Biochemist: The target is a group-specific protein from Bacillaceae, or possibly one domain of it: MKFYIASSFQNVETVNALSSKLVENGFQQTYDWTQNEKSVGIEELKEIAIKEKEAVMECELFILLLPGGKGSHTELGIALGSGVKSIYIFAPHSENKKDSLATTFYHLPEVQIFCGSMGEFVDKILKILDNKKR

The starting minibinder is: HELSRPAERAVESFRLALEIMSPRERERYERAEERGLRRLRSGETPERVRRAAAASAADDEDAFDRRYGALTRDERVEYVVYVLYN

The predicted pose of the binder on its target:
């Protein structure tokens, strides 16, 4: 199963741990933006944008790890508009507040919001792979 | 020992990562953590780590993103040790 993880750079450790766990369990990451250089010129930004756009459109599983930034929310919009089959938003305890979850797009029927531990979230995601392998 | 918002997010990111790290990843984290504690006690925390900590303490998100983003994974562990225990 192809996946893309969107988040802010400050969440890089969570993103890397989750992607490693999913890859170990037979998922395929479409693009690893955590390896991108932070200070780049406009031509490099264009190349990155193309890769990220294509990677989001190709994924079967889109995960937004809160808190996100502008780029991750743009990518959520691309996933929604492209009809990505599985769209999850992970809200850790620190982000599980009424105001933090007030973004209207989070509540679309194709979006699943998960509030809980990262371990429980991984268990839920791994069940998707088991169902797809059948 | 109230953390700035950027420091709080970085610390939380490691806390969540630790819930699901493999044993190999956990061992690497623990080695970097031990090194960070040793360097903090001896006043030898690397300049790059201290510069990232200064940016987060000043709540300077642009400087923090640049400086923290330039750190290696192990240096980011040392950053977390520094902001939690300094």
């Amino acid at each position: 199963m192809k996946f893309y993880i969107a988040s802010s750079f400050q969440n890089v450790e969570t993103v890397n741990a989750l992607s490693s766990k999913l890859v170990e369990n037979g998922f395929q990451q479409t693009y690893d933006w955590t390896q991108n250089e932070k200070s780049v010129g406009i031509e490099e930004l264009k190349e990155i944008a193309i890769k990220e756009k294509e990677a989001v459109m190709e994924c079967e599983l889109f995960i937004l790890l809160l808190p996100g930034g502008k780029g991750s929310h743009t990518e959520l919009g691309i996933a929604l508009g492209s009809g990505v089959k599985s769209i999850y938003i992970f809200a850790p305890h620190s982000e599980n507040k009424k105001d933090s979850l007030a973004t209207t797009f989070y509540h679309l029927p194709e979006v699943q919001i998960f509030c809980g531990s990262m371990g429980e979230f991984v268990d839920k995601i791994l069940k998707i792979l088991d169902n797809k392998k059948r | 020992h109230e953390l700035s918002r950027p420091a709080e997010r970085a610390v939380e990111s490691f806390r969540l990562a630790l819930e699901i790290m493999s044993p190999r990843e956990r061992e690497r984290y623990e080695r970097a953590e031990e090194r960070g504690l040793r360097r903090l006690r001896s006043g030898e925390t690397p300049e790059r780590v201290r510069r990232a900590a200064a940016a987060s303490a000043a709540d300077d998100e642009d400087a923090f993103d640049r400086r923290y983003g330039a750190l290696t994974r192990d240096e980011r562990v040392e950053y977390v040790v520094y902001v939690l225990y300094n």

Structural biologist: All structures and binding effects here are computed predictions, not experimental findings.

Biochemist: Does F14D+F64L+D65N bind better or worse than the starting design?

Structural biologist: Far worse, by prediction. Originally, binder Phe14 packs against target Glu13, while Phe64 and Asp65 meet target Gln10 through packing and a hydrogen bond. The variant has no reliable pose. Asp14 might repel that glutamate, though the other mutations could matter as much.

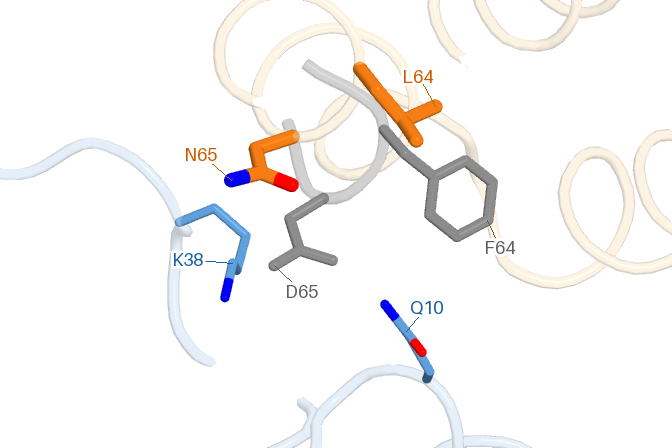
D65N and F64L on the earlier pose near target Gln10 and Lys38, with old side chains gray, new ones orange and target residues blue. Only one of the repeated predictions is pictured each time, with dashes for its possible hydrogen bonds; the text goes by what most predictions agree on, which may be fewer bonds.

Biochemist: Can F14N+L16I be regarded as beneficial?

Structural biologist: No, it is predicted to be highly detrimental. On the binder's first helix, Asn14 still touches target Glu13. Ile16 keeps leucine's contacts with target Thr14, Pro92 and Met118 but loses Phe90, perhaps because it branches closer to the backbone. Binder Ser13 and Glu19 also lose hydrogen bonds to the target backbone.

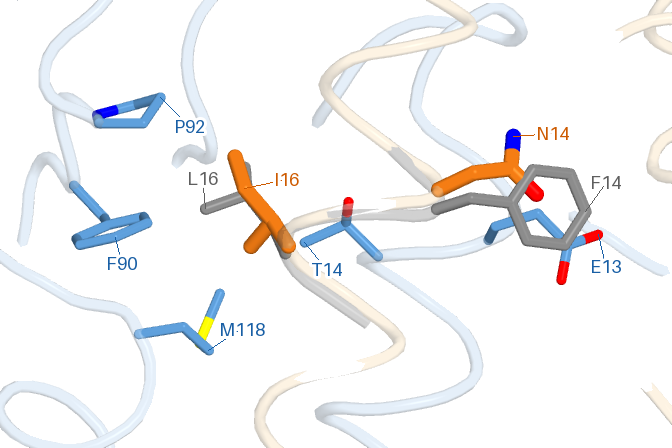
L16I and F14N with target Glu13, Thr14, Phe90, Pro92 and Met118.

Biochemist: Does S13Y+A17R+Y68R make the binder stick better?

Structural biologist: No, modelled binding is much worse, with no dependable pose. Binder Ser13 normally hydrogen-bonds to the backbone of target Asn11, Glu13 and Thr14, while Ala17 rests on Glu13 and Tyr68 on Phe9. Tyrosine and arginine may be too bulky for the close approach that serine and alanine allow.

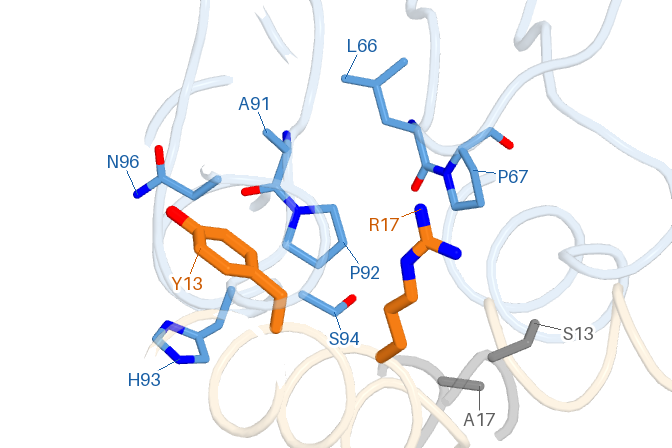
S13Y and A17R on the earlier pose near target Pro67, Pro92, His93 and Ser94.

Biochemist: Would G69A+V77A compromise the binder's hold?

Structural biologist: Unlikely; the hold is predicted to tighten, making this the running best. Gly69, in the binder's fourth helix, only grazes target Phe9 and Lys38, whereas Ala69 packs against both. The added methyl plausibly fills space and steadies the helix. Position 77 makes no lasting target contact either way, but an indirect contribution remains possible.

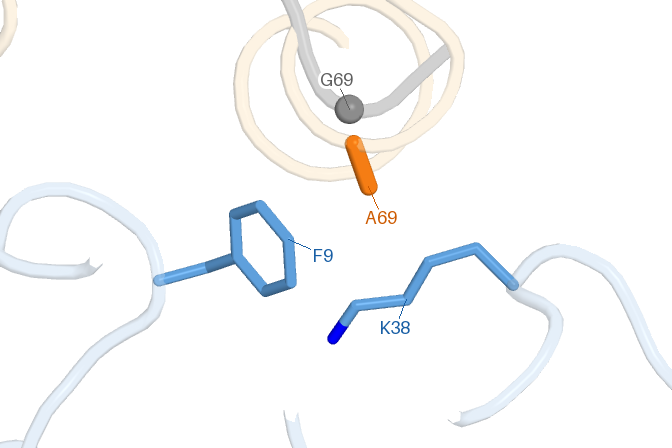
G69A with target Phe9 and Lys38.

Biochemist: What would you expect A17T+D65Q to do to binding?

Structural biologist: Probably weaken it greatly. Binder Thr17 keeps alanine's contact with target Glu13 and adds hydrogen bonds to Thr14, but binder Ser13 loses its bonds to the backbone of target Asn11 and Glu13. Gln65 gives up aspartate's faint touch on target Phe9 and Gln10. The new bonds may come at the cost of a better-seated helix.

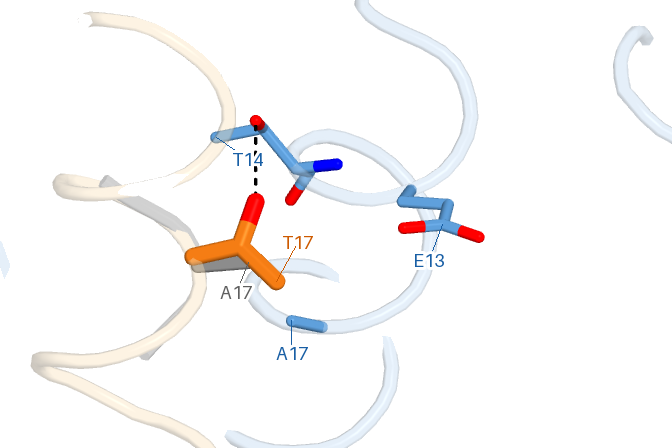
A17T with target Glu13, Thr14 and Ala17.

Biochemist: Is L16F+I20T better or worse than the running best?

Structural biologist: Much worse in the prediction, which finds no convincing pose. In the running best, binder Leu16 touches target Pro92, and Ile20 lies against target Ala17, Leu18, Met118 and Val122. Small, polar threonine probably suits that hydrophobic patch poorly, and phenylalanine may crowd position 16.

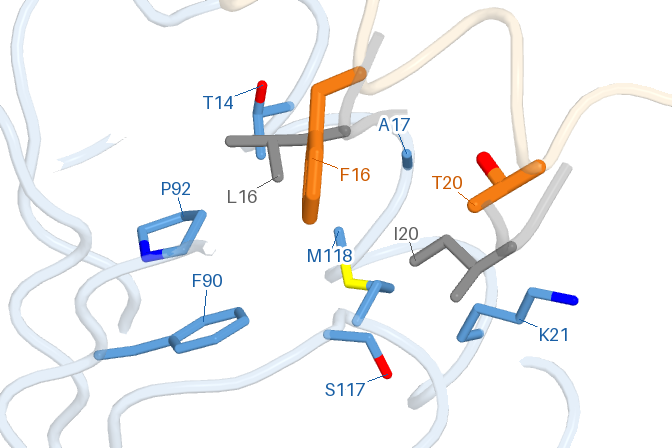
I20T and L16F near target Ala17, Phe90, Pro92 and Met118.

Biochemist: Is S13A+Y68F beneficial for engaging the target?

Structural biologist: No, the computed effect is strongly detrimental. Both mutations remove a hydroxyl. Binder Ala13 still packs on target Asn11 and bonds to Thr14 through its own backbone, but serine's side-chain hydrogen bonds disappear. Phe68 merely brushes target Phe9, where tyrosine packs. I suspect the serine most, although the two effects aren't separated.

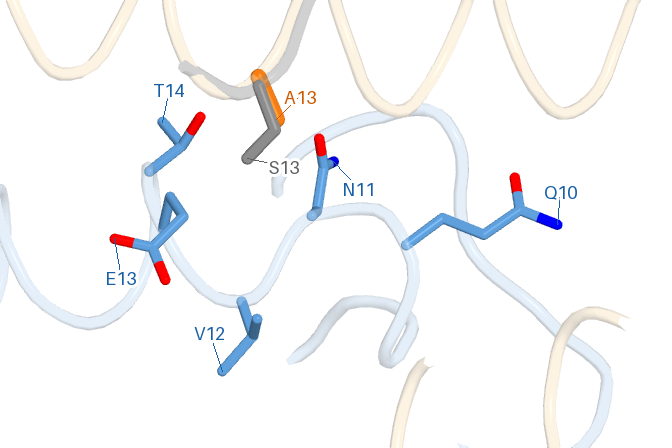
S13A with target Gln10 through Thr14.

Biochemist: Does E12G+A17S+R76S improve binding?

Structural biologist: No, predicted binding falls sharply, and the pose is uncertain. Arg76, on the binder's fifth helix, packs on target Val12 and forms a salt bridge with Glu13, which serine cannot replace. Binder Glu12 scarcely touches the target, but glycine there could loosen the first helix, while Ser17 makes a small nonpolar contact polar.

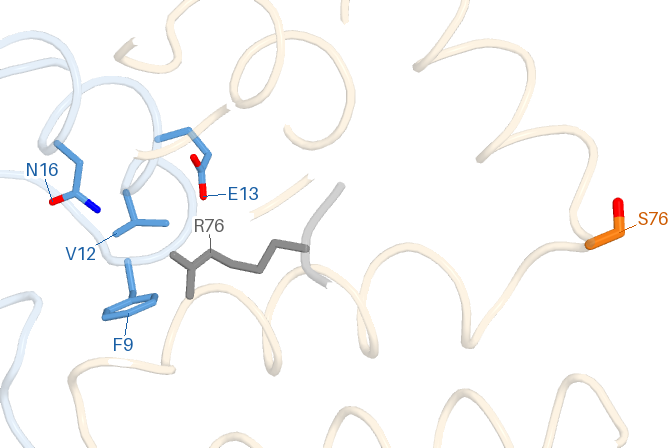
R76S on the earlier pose near target Phe9, Val12, Glu13 and Asn16.

Biochemist: Is E12Y+F14N+A69I likely to compromise the hold?

Structural biologist: Yes, severely, according to the model, which cannot place the binder with confidence. Isoleucine may overfill the space binder Ala69 occupies against target Phe9 and Lys38. The design also removes the Phe14 ring from target Glu13 and introduces Tyr12 near target Pro92 and Ser94, so the cause is unclear.

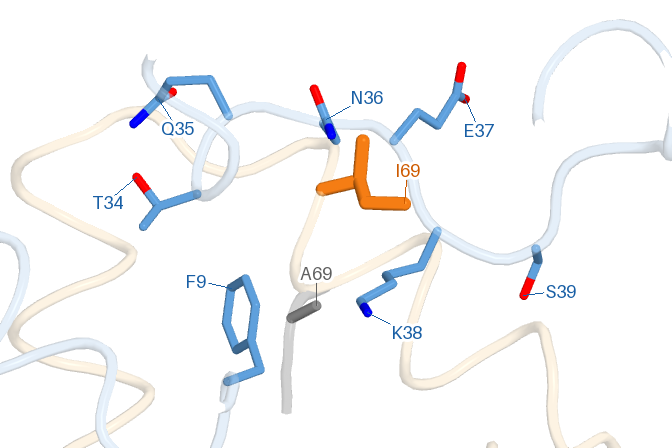
A69I on the earlier pose near target Phe9 and Thr34 through Ser39.

Biochemist: What, if anything, should A17G+F64Y do?

Structural biologist: Probably weaken binding a great deal; no trustworthy pose emerges. Gly17 removes the binder's methyl from target Glu13 and tends to destabilize helices. Tyr64 adds a hydroxyl to the ring that packs on target Gln10, perhaps without room for it.

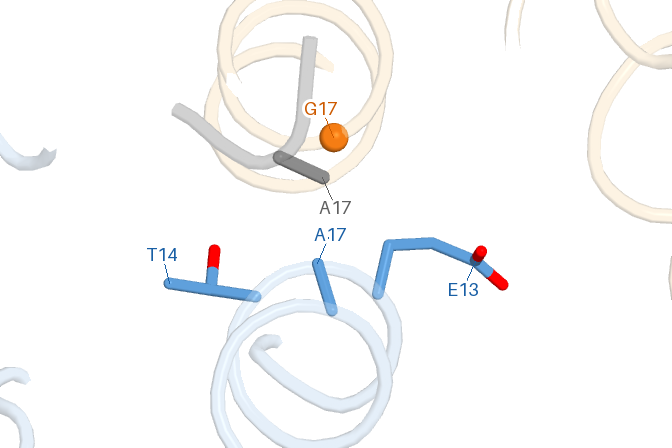
A17G on the earlier pose with target Glu13, Thr14 and Ala17.

Biochemist: If I order L16V+Y68H, should I expect better or worse binding?

Structural biologist: Far worse is the prediction, with the pose unresolved. Valine is shorter than binder Leu16 and may not reach target Pro92. Histidine offers target Phe9 a smaller, more polar ring than binder Tyr68 does.

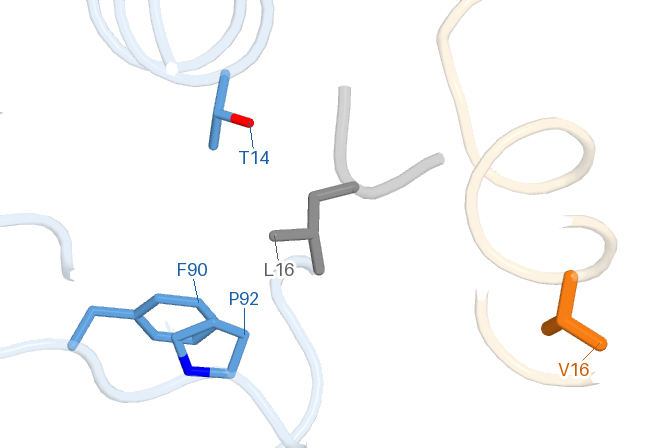
L16V on the earlier pose with target Thr14, Phe90 and Pro92.

Biochemist: Would you call E19L+Y68R+R73K beneficial?

Structural biologist: No, it is modelled as very detrimental and lacks a credible pose. Leucine cannot make the hydrogen bond from binder Glu19 to the backbone of target Met118, and Arg68 brings charge to target Phe9, near Lys38. Binder Arg73 only skims target Glu13, so lysine seems the mildest change.

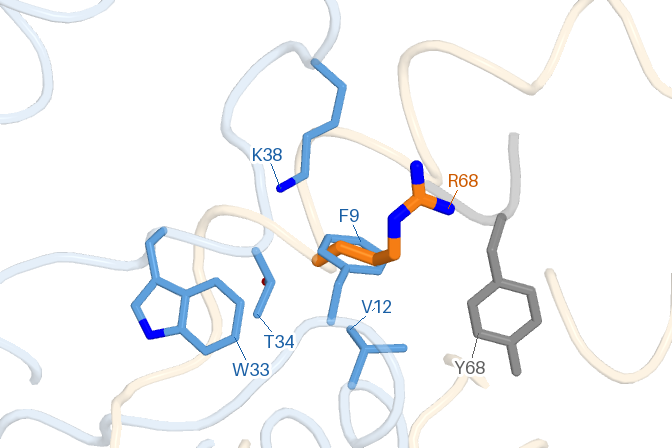
Y68R on the earlier pose near target Phe9, Val12, Trp33 and Lys38.

Biochemist: Does S13T+F64S help the binder stick?

Structural biologist: No, computed binding is much poorer, without a settled pose. Thr13 keeps the binder's hydroxyl, but its extra methyl may not fit against target Asn11 through Thr14. Ser64 also removes the ring that packs on target Gln10, which alone could explain the loss.

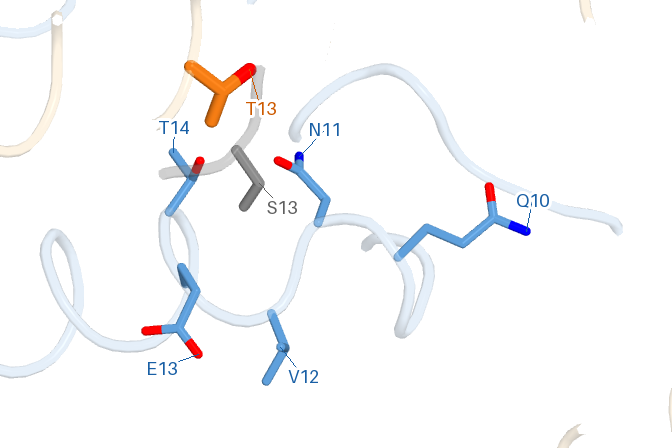
S13T on the earlier pose with target Gln10 through Thr14.

Biochemist: Would A17L+F64M loosen the hold?

Structural biologist: Yes, drastically, the prediction suggests, and it gives no firm pose. Leucine may be too large for binder Ala17's place against target Glu13, and flexible Met64 may replace the flat ring on target Gln10 poorly.

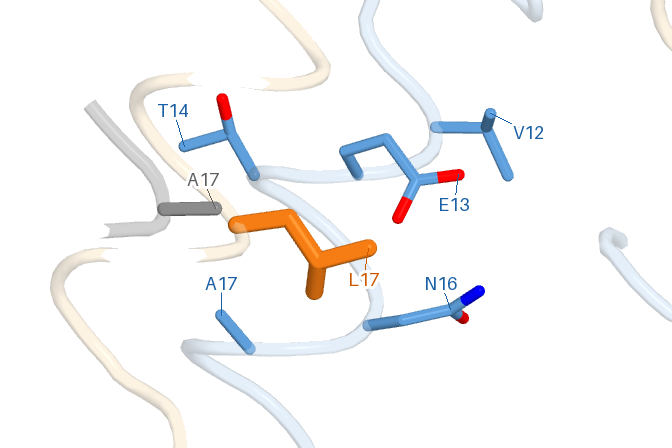
A17L on the earlier pose near target Glu13, Thr14, Asn16 and Ala17.

Biochemist: What do you expect from P6L+Y68M+Y79F?

Structural biologist: Probably stronger binding, so this becomes the running best. Binder Leu6 packs on target Gln10, which proline hardly touches, and Met68 takes over tyrosine's packing on target Phe9. Position 79 has no steady target contact before or after. Binder Arg9 gains a hydrogen bond to target Gln10 and Glu19 regains one to the Gly119 backbone, though Ser13 loses one to Asn11. Replacing proline may seat the first helix better, but no mutation can be credited alone.

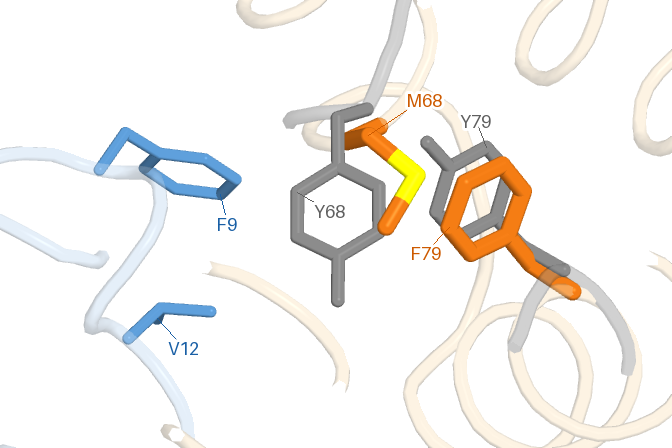
Y68M and Y79F with target Phe9 and Val12.

Biochemist: Does L16R+T45S+V81L bind better or worse than the running best?

Structural biologist: Far worse, as predicted, with no reliable placement. Binder Leu16 packs on target Thr14, Phe90 and Pro92, a largely nonpolar site where arginine's charge is probably unwelcome. Binder Thr45 and Val81 have no persistent target contacts, although changing them could affect the fold.

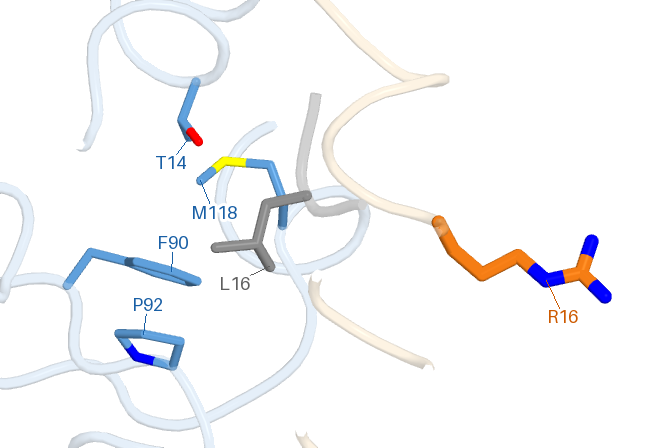
L16R on the earlier pose with target Thr14, Phe90, Pro92 and Met118.

Biochemist: Which design is best overall?

Structural biologist: The one carrying P6L+Y68M+G69A+V77A+Y79F, with a confidently modelled interface and far better predicted binding than the start: HELSRLAERAVESFRLALEIMSPRERERYERAEERGLRRLRSGETPERVRRAAAASAADDEDAFDRRMAALTRDERAEFVVYVLYN

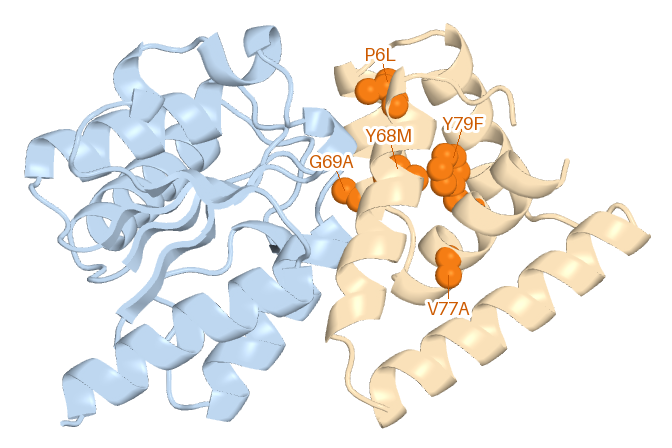
The final complex, with the target pale blue, the binder pale orange and side chains that differ from the start as orange spheres.

Biochemist: So what does this target want from a binder?

Structural biologist: The predictions favor a first helix lying close against it. Binder position 13 suits serine, which bonds to the backbone of target Asn11, Glu13 and Thr14, and position 17 suits alanine. Binder Leu16 and Ile20 cover the hydrophobic surface around target Phe90, Pro92, Leu18 and Val122, with Glu19 bonding to the backbone of target Met118 and Gly119.

Target Gln10 takes packing from binder Leu6 and Phe64, plus hydrogen bonds from Arg9, Glu61 and Asp65. Target Phe9 is served by nonpolar Met68 and small Ala69 on the binder, and target Glu13 by the Phe14 ring and the Arg76 salt bridge.

The predictions argue against bulk at binder positions 13, 17 and 69, polar or charged side chains at 16, 20 and 68, and replacing Leu16, Phe14, Phe64 or Arg76. Because every design combines mutations, each of these preferences is an inference.